Improving a minibinder against a plasmid stabilization protein

The binder covers a surface formed by two helices and the N-terminal strand of its target, a plasmid stabilization protein from Actinomycetes. Leucines and valines give this surface a hydrophobic patch, accompanied by charged side chains, many of them acidic.

Target sequence: MTVRLTDLAVRDLTEARDHYRAIGEGLESQLLDQLDRVVDRLITFPKGAPPVDGFPGVRRARMRQFPYGVFYRLDGDDILILRVVHTRRDAPELG

Starting binder, 65 residues: MDELAERFFALSPEEQERYYRRFRRYMLRRGFSPKTIERFIEAFRKGRDKGFIGYYLFLNFLAAQ

Modelled complex:
Amino acid sequence: MTVRLTDLAVRDLTEARDHYRAIGEGLESQLLDQLDRVVDRLITFPKGAPPVDGFPGVRRARMRQFPYGVFYRLDGDDILILRVVHTRRDAPELG
Amino acid sequence: MDELAERFFALSPEEQERYYRRFRRYMLRRGFSPKTIERFIEAFRKGRDKGFIGYYLFLNFLAAQ
């Protein structure tokens, strides 16, 4: 099993990190810590997050301490992270 | 998956360092700070439970080389 990120997801990650780095010391590191916890959860329970209506095969896992969702799908044995976006986005472009 | 990581760590220290330099350059161009990049490399070196995102970002980079 491996975890992969799309180009859009990597861009999302840099934007979220830059946003929190600008707000306060230590928030960038906390964001990355919380994202690591989400990925750990996805590896342990790949089908544990709810499906996204209108996007077959896509699931959304939420970060606990940040208003972001991790959109992903299962691709065989792999986890493909599609986007990391603010929770209030309704239907982000999923690539 | 651990096979690619195992092959990487079997390389000489000089060869490993070459890949770290390539990864740093690649990630700087994608907008990551040096501090964050070193956190990712450390996660790969110490194991995925020390940083899942960093571990897999480096591993995916290796797979594309």
């Amino acid at each position: 099993m491996t975890v992969r990120l799309t180009d859009l997801a990597v861009r999302d990650l840099t934007e979220a990190r830059d946003h929190y780095r600008a707000i306060g010391e230590g928030l960038e590191s906390q964001l990355l810590d919380q994202l690591d916890r989400v990925v750990d959860r996805l590896i342990t329970f790949p089908k544990g997050a709810p499906p996204v209506d209108g996007f077959p095969g896509v699931r959304r896992a939420r970060m606990r301490q940040f208003p972001y969702g991790v959109f992903y799908r299962l691709d065989g044995d792999d986890i493909l992270i599609l986007r990391v976006v603010h929770t209030r986005r309704d239907a982000p472009e999923l690539g | 998956m651990d096979e690619l990581a195992e092959r990487f760590f079997a390389l000489s220290p000089e060869e490993q360092e070459r890949y770290y330099r390539r990864f740093r350059r690649y990630m700087l161009r994608r907008g990551f700070s040096p501090k964050t990049i070193e956190r990712f490399i450390e996660a790969f070196r110490k194991g995925r439970d020390k940083g899942f995102i960093g571990y897999y970002l480096f591993l995916n980079f290796l797979a594309a080389q």

All structures and binding effects described here are computed predictions, and none has been measured in a laboratory. Each variant is made from, and compared with, the best design so far, called the template.

1. G31T and R48D change two loop residues of the binder. Gly31 hydrogen-bonds through its backbone to target Arg17, and Arg48 grazes target Ile43. By the prediction, the pair appears to compromise binding severely. The variant has no reliable placement on the target. Threonine may strain a turn suited to glycine, or aspartate may be repelled by the acidic surface, but the two effects cannot be separated.

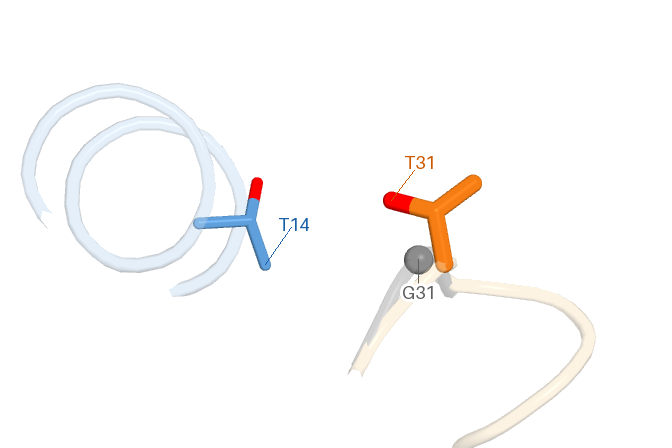
G31T near target Thr14, with the variant laid onto the template's pose, the old residue in gray, the new in orange and the target's in blue. Each close-up shows one of several predicted models, with close polar atoms joined by dashes; only those that persist from model to model count as bonds in the text.

2. R30L replaces binder Arg30, in helix 2, which forms a salt bridge with target Asp7 and rests against target Val10. The substitution leaves the predicted hold on the target about as it was, and the template is kept. Leucine only brushes target Val10, Thr14 and Arg17, so the salt bridge seems dispensable in this template.

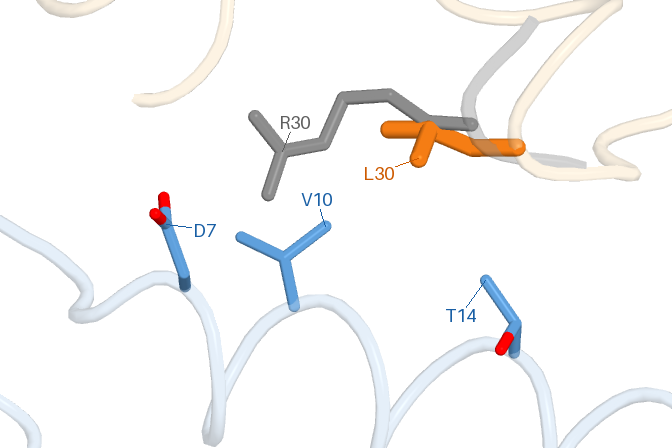
R30L with target Asp7, Val10 and Thr14.

3. R30Q and R48I remove the binder arginine that meets target Asp7 and Val10, and the one beside target Ile43. In this model, they appear to leave the binder far worse at binding, with no dependable pose. Since position 30 tolerates leucine, suspicion falls on the loss of Arg48, shared with variant 1, although its faint contact does not explain the drop.

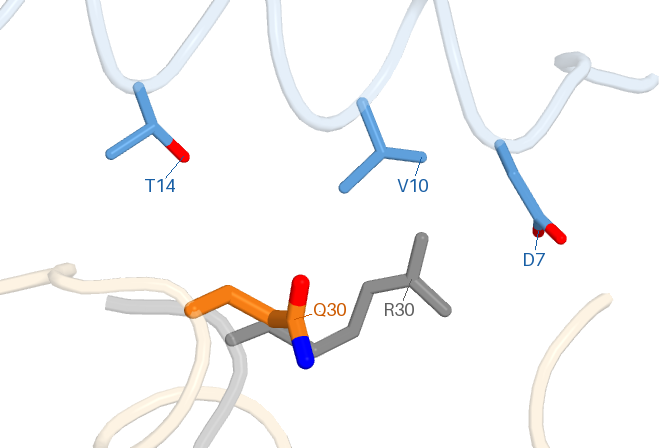
R30Q with target Asp7, Val10 and Thr14.

4. N60S shortens binder Asn60, in helix 4, which hydrogen-bonds to the backbone of target Val3 and lies against target Arg4. The modelled grip loosens sharply, and no clear binding mode remains. An amide can both donate and accept hydrogen bonds along a strand edge, and serine is probably too short to do the same job.

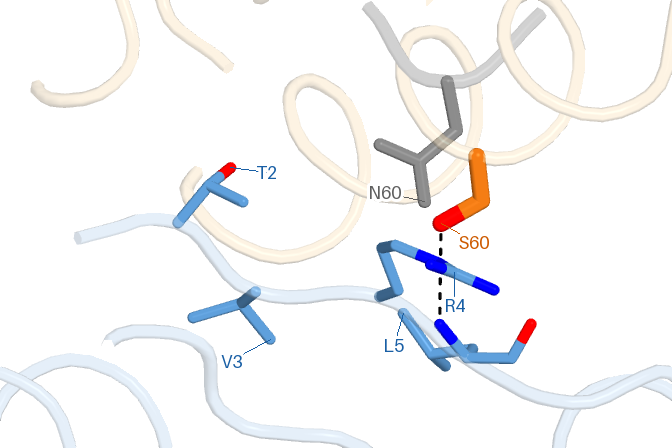
N60S beside target Thr2, Val3, Arg4 and Leu5.

5. R39E is combined with N60S, which again removes the amide bonded to target Val3. Binder Arg39, in helix 3, forms salt bridges with target Asp33 and Asp36, hydrogen-bonds to Ser29 and leans on Leu32. For binding, the pair is predicted to be strongly detrimental. Glu39 finds no lasting partner, plausibly because the aspartates repel it, while Ser60 bonds to the backbone of target Leu5.

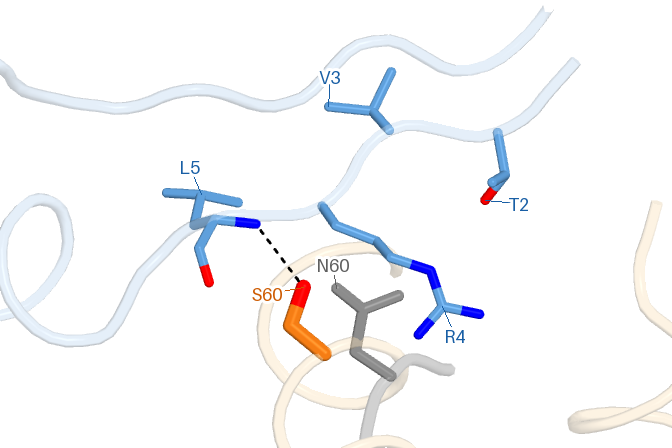
N60S in the double variant, with target Thr2 through Leu5.

6. L57F enlarges binder Leu57, a helix 4 residue in light contact with target Leu5 and Val10. According to the calculation, it appears to compromise binding badly. No trustworthy complex emerges, so the reason is uncertain, but a rigid ring may not fit the space that leucine occupies.

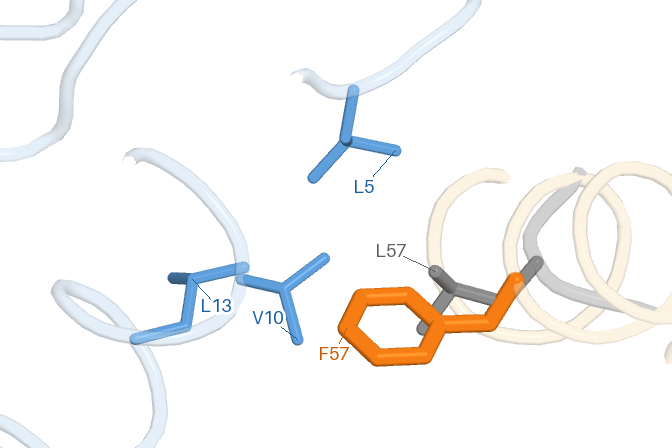
L57F with target Leu5, Val10 and Leu13.

7. F52L and Y56E replace two aromatic residues in binder helix 4. Phe52 covers target Asp36, Val39, Asp40 and Ile43 and bonds to Asp36 through its backbone, while Tyr56 lies on target Thr2, Val3 and Ile43. The pair leaves the computed hold much looser, and the pose is unresolved. Placing a carboxylate against hydrophobic side chains is a likely cost, though either substitution could contribute.

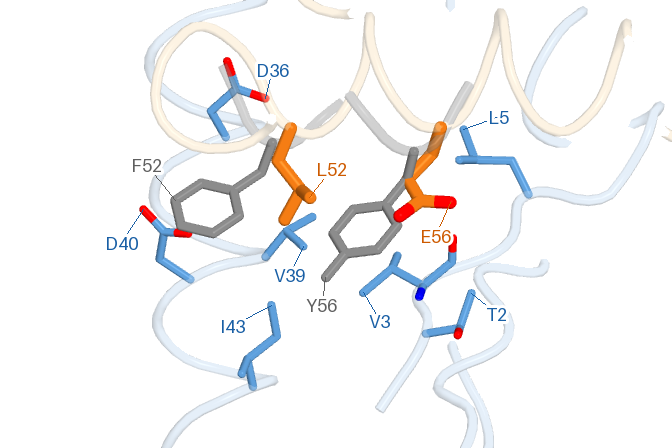
F52L and Y56E with target Thr2, Val3, Asp36, Val39, Asp40 and Ile43.

8. K50A trims a binder loop lysine that has no regular target contact, and F52P removes the ring spanning target Asp36, Val39, Asp40 and Ile43. In this model, the pair appears to leave the binder better at binding, and it becomes the template. Pro52 touches just target Asp36 and Val39, so added contact is not the explanation. Proline may steady the start of helix 4, but Ala50 could share the credit.

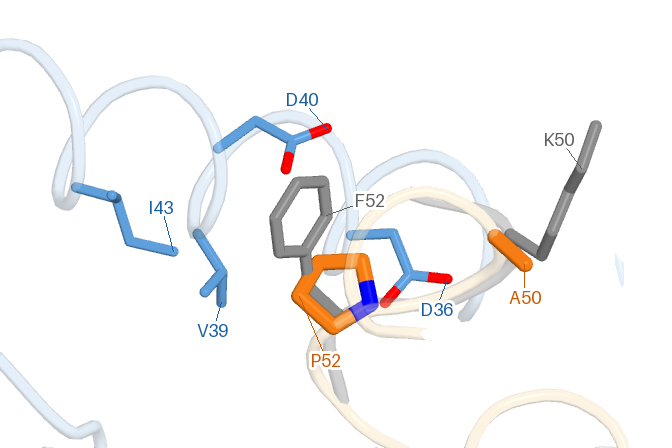
F52P and K50A with target Asp36, Val39, Asp40 and Ile43.

9. R39E and N60S return on the new template, where binder Arg39 still engages target Ser29, Leu32, Asp33 and Asp36, and binder Asn60 meets target Val3 and Arg4. The predicted grip loosens greatly. This time the binder cannot be placed with confidence, which suggests that Ala50 and Pro52 do not offset a reversed charge and a lost amide.

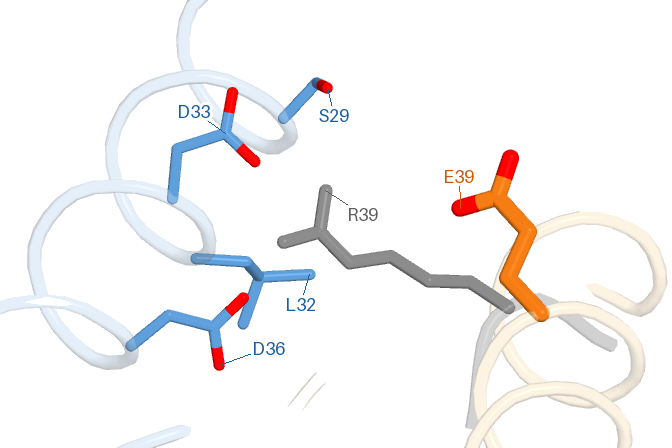
R39E with target Ser29, Leu32, Asp33 and Asp36.

10. T36I replaces binder Thr36, in helix 3, which hydrogen-bonds to target Glu28, and P52E replaces the proline against target Asp36 and Val39. For binding, the combination is computed to be highly detrimental. Ile36 settles against target Glu28 and Leu32, while Glu52 brings its negative charge close to target Asp36. That repulsion, along with the loss of proline, is a plausible cause.

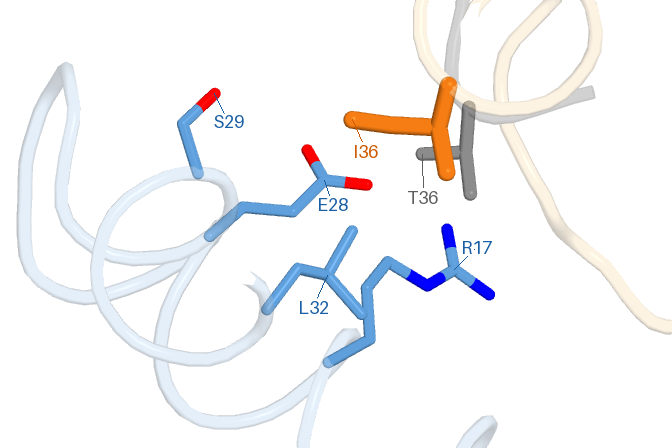
T36I with target Arg17, Glu28, Ser29 and Leu32.

11. R30Q removes the binder's salt bridge to target Asp7, and S33T adds a methyl group to a loop serine that skims target Arg17, Arg21 and Glu28. By the prediction, the pair appears to be neutral, and it is not carried forward. Gln30 hardly reaches target Thr14, and Thr33 rests on target Arg21. As in variant 2, the salt bridge seems to add little.

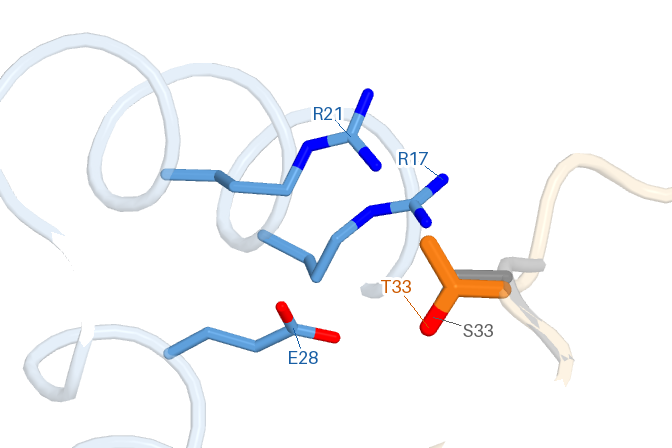
S33T with target Arg17, Arg21 and Glu28.

12. T36I now comes alone, removing the binder hydroxyl bonded to target Glu28. It leaves the modelled hold essentially unchanged, so the template keeps Thr36. Isoleucine contacts target Glu28 and Leu32, perhaps trading hydrogen bonding for packing of similar value. This single substitution points to P52E as the main liability in variant 10.

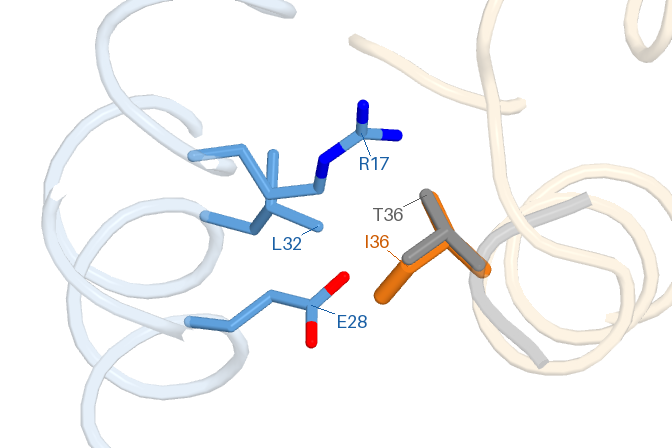
T36I with target Arg17, Glu28 and Leu32.

13. R39V removes the binder's links from Arg39 to target Ser29, Leu32, Asp33 and Asp36, and L57W enlarges a leucine that now sits against target Leu5. In this model, they appear to leave the binder much worse at binding, with no credible pose. Lost salt bridges and crowding by the indole would each agree with earlier variants at these positions.

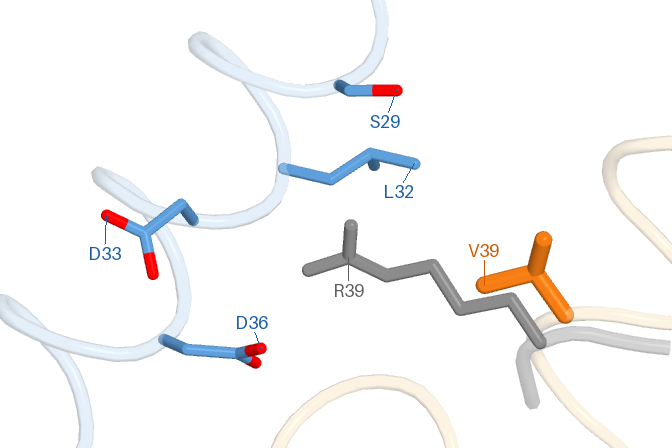
R39V with target Ser29, Leu32, Asp33 and Asp36.

14. F32W enlarges the binder loop residue lying on target Val10, Leu13 and Thr14. I53L reshapes a helix 4 residue that contacts target Leu35 and Val39 and bonds through its backbone to Asp36. The expected grip neither tightens nor loosens, and the template stands. Trp32 meets target Leu13, Arg17 and Leu32, Leu53 keeps Leu35 and the backbone bond, and binder Arg39 lets go of target Ser29. Gains and losses may cancel.

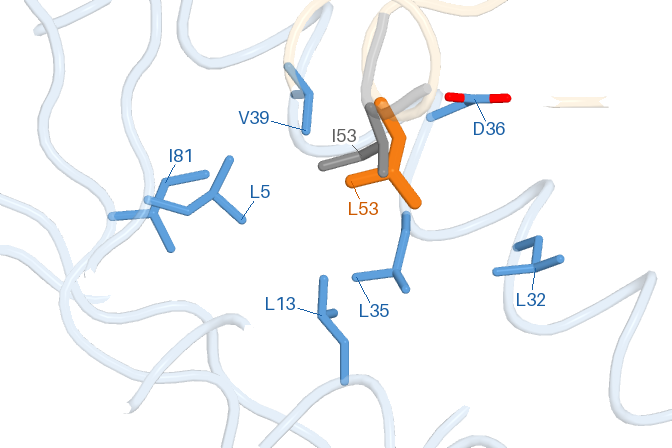
I53L with target Leu5, Leu13, Leu32, Leu35, Asp36, Val39 and Ile81.

15. F44G removes a ring in binder helix 3 that has no consistent target contact, while I53L again alters the residue facing target Leu35, Asp36 and Val39. For binding, the pair is predicted to be beneficial, and both enter the template. Leu53 retains target Leu35 and the bond to Asp36. Elsewhere, new hydrogen bonds join binder Arg30 to the backbone of target Leu5 and binder Thr36 to target Arg17. Binder Gly31 switches from target Arg17 to Thr14, and binder Phe32 leaves target Leu13 and Thr14. Removing the ring may let the binder settle differently, though neither substitution is tested alone.

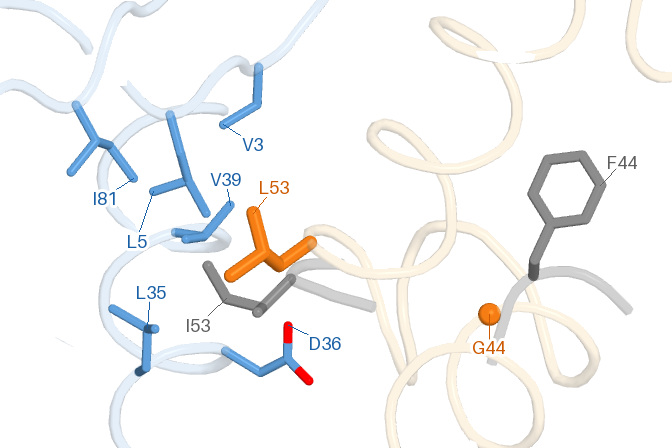
I53L and F44G with target Val3, Leu5, Leu35, Asp36, Val39 and Ile81.

16. F32W is tried by itself, with binder Phe32 now resting on target Leu5 and Val10. According to the calculation, it appears to compromise binding heavily. Trp32 lies against target Leu13, Thr14, Arg17 and Leu32, and the binder moves, breaking the bonds from its Arg30 to target Leu5 and Asp7 and from its Gly31 to target Thr14. The larger ring, tolerated in variant 14, seems incompatible with the rearranged interface.

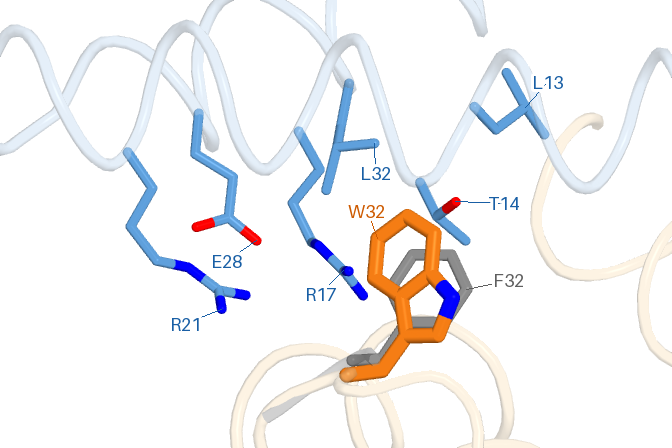
F32W with target Leu13, Thr14, Arg17, Arg21, Glu28 and Leu32, the old binder laid onto the new pose.

17. R30I replaces the binder arginine now bonded to both target Asp7 and the Leu5 backbone, and L53I reverts the leucine at target Leu35 and Asp36. The pair leaves the predicted hold far looser. Ile53 touches target Leu5, Leu35 and Asp36, but Ile30 only grazes target Val10 and Thr14. The pose changes, with binder Gly31 and Thr36 returning to their earlier partners. Arg30 may matter more in this template, although the reversion could also be responsible.

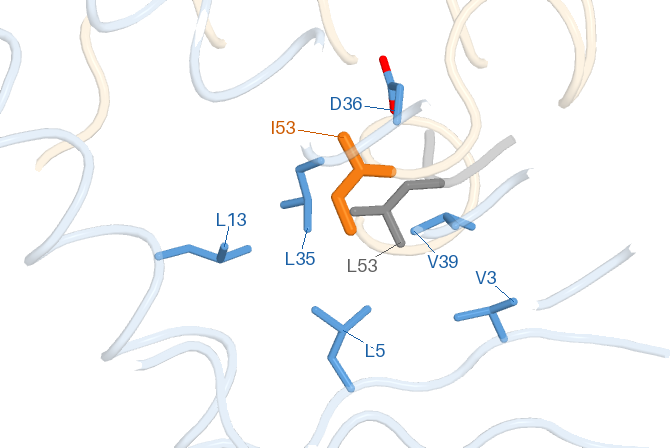
L53I with target Val3, Leu5, Leu13, Leu35, Asp36 and Val39.

18. Y56L replaces the binder tyrosine that covers target Met1, Thr2, Val3 and Ile43. In this model, it appears to leave the binder far worse at binding, with no well-defined position on the target. Hydrophobic character alone seems insufficient here, and the long, flat ring is probably needed to span the target's N-terminus and the neighboring helix.

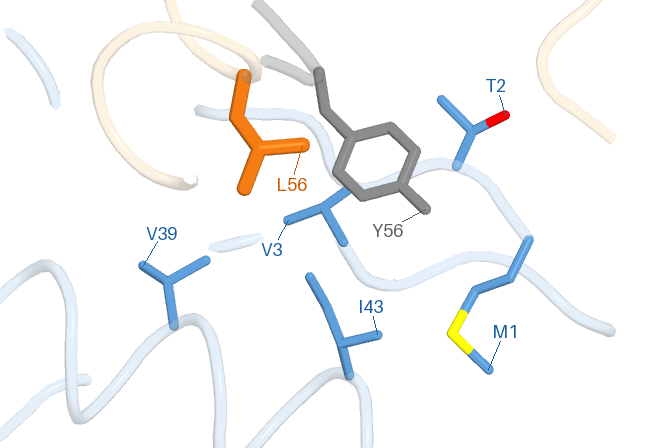
Y56L with target Met1, Thr2, Val3, Val39 and Ile43.

19. K35G removes the side chain of binder Lys35, in helix 3, which lies along target Glu28 and forms a salt bridge with it. The modelled grip tightens, and the substitution is kept. Gly35 makes only glancing contact with target Arg17, so its contacts do not explain the gain. Exposed salt bridges are often worth little, and glycine may let the adjoining loop fit more closely.

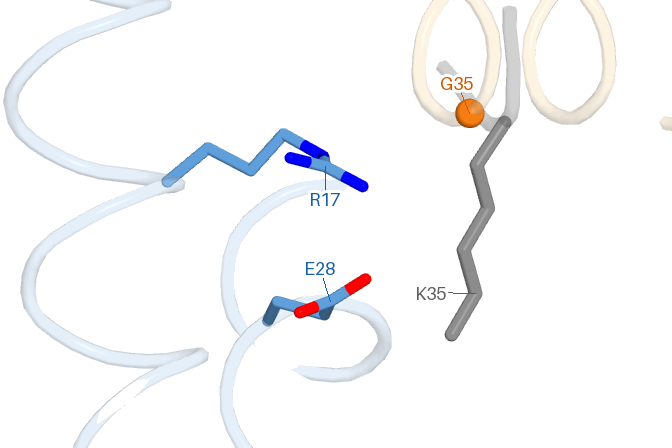
K35G with target Arg17 and Glu28.

The best design is variant 19, which carries K35G, F44G, K50A, F52P and I53L. It is predicted to bind far better than the starting binder, and its interface is modelled with confidence.

Final sequence: MDELAERFFALSPEEQERYYRRFRRYMLRRGFSPGTIERFIEAGRKGRDAGPLGYYLFLNFLAAQ

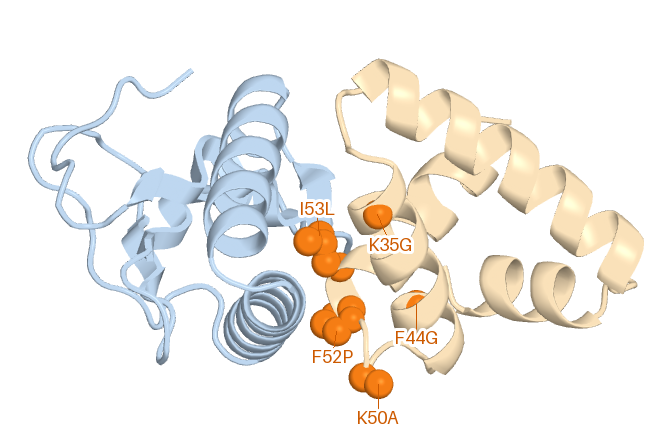
The final complex, with the target in pale blue, the binder in pale orange and the side chains that differ from the start as orange spheres.

The predictions favor a binder whose helix 4 fits closely against the target's strand and hydrophobic patch. Single substitutions support tyrosine at 56 over target Val3 and Ile43, leucine at 57 against target Leu5, and asparagine at 60 bonded to the strand backbone. Binder Pro52 and Leu53 cover the region of target Leu35, Asp36 and Val39, although each arrives with a second substitution. Paired substitutions also suggest keeping arginine at 39, facing target Asp33 and Asp36.

In the final arrangement, binder Arg30 holds target Asp7 and the Leu5 backbone, Gly31 bonds to target Thr14, Phe32 rests on target Val10, and the small polar Ser33 and Thr36 bond to target Arg17. Every predicted improvement includes a smaller side chain, at binder position 35, 44, 50 or 52, so fit seems to count for more than bulk. The predictions disfavor variants with acidic residues at 39, 52 or 56, aromatic rings at 57, leucine at 56, serine at 60 or, less certainly, a replacement for Arg48. Once the interface has rearranged, they also favor keeping Phe32 and probably Arg30, even though earlier templates tolerate changes at both.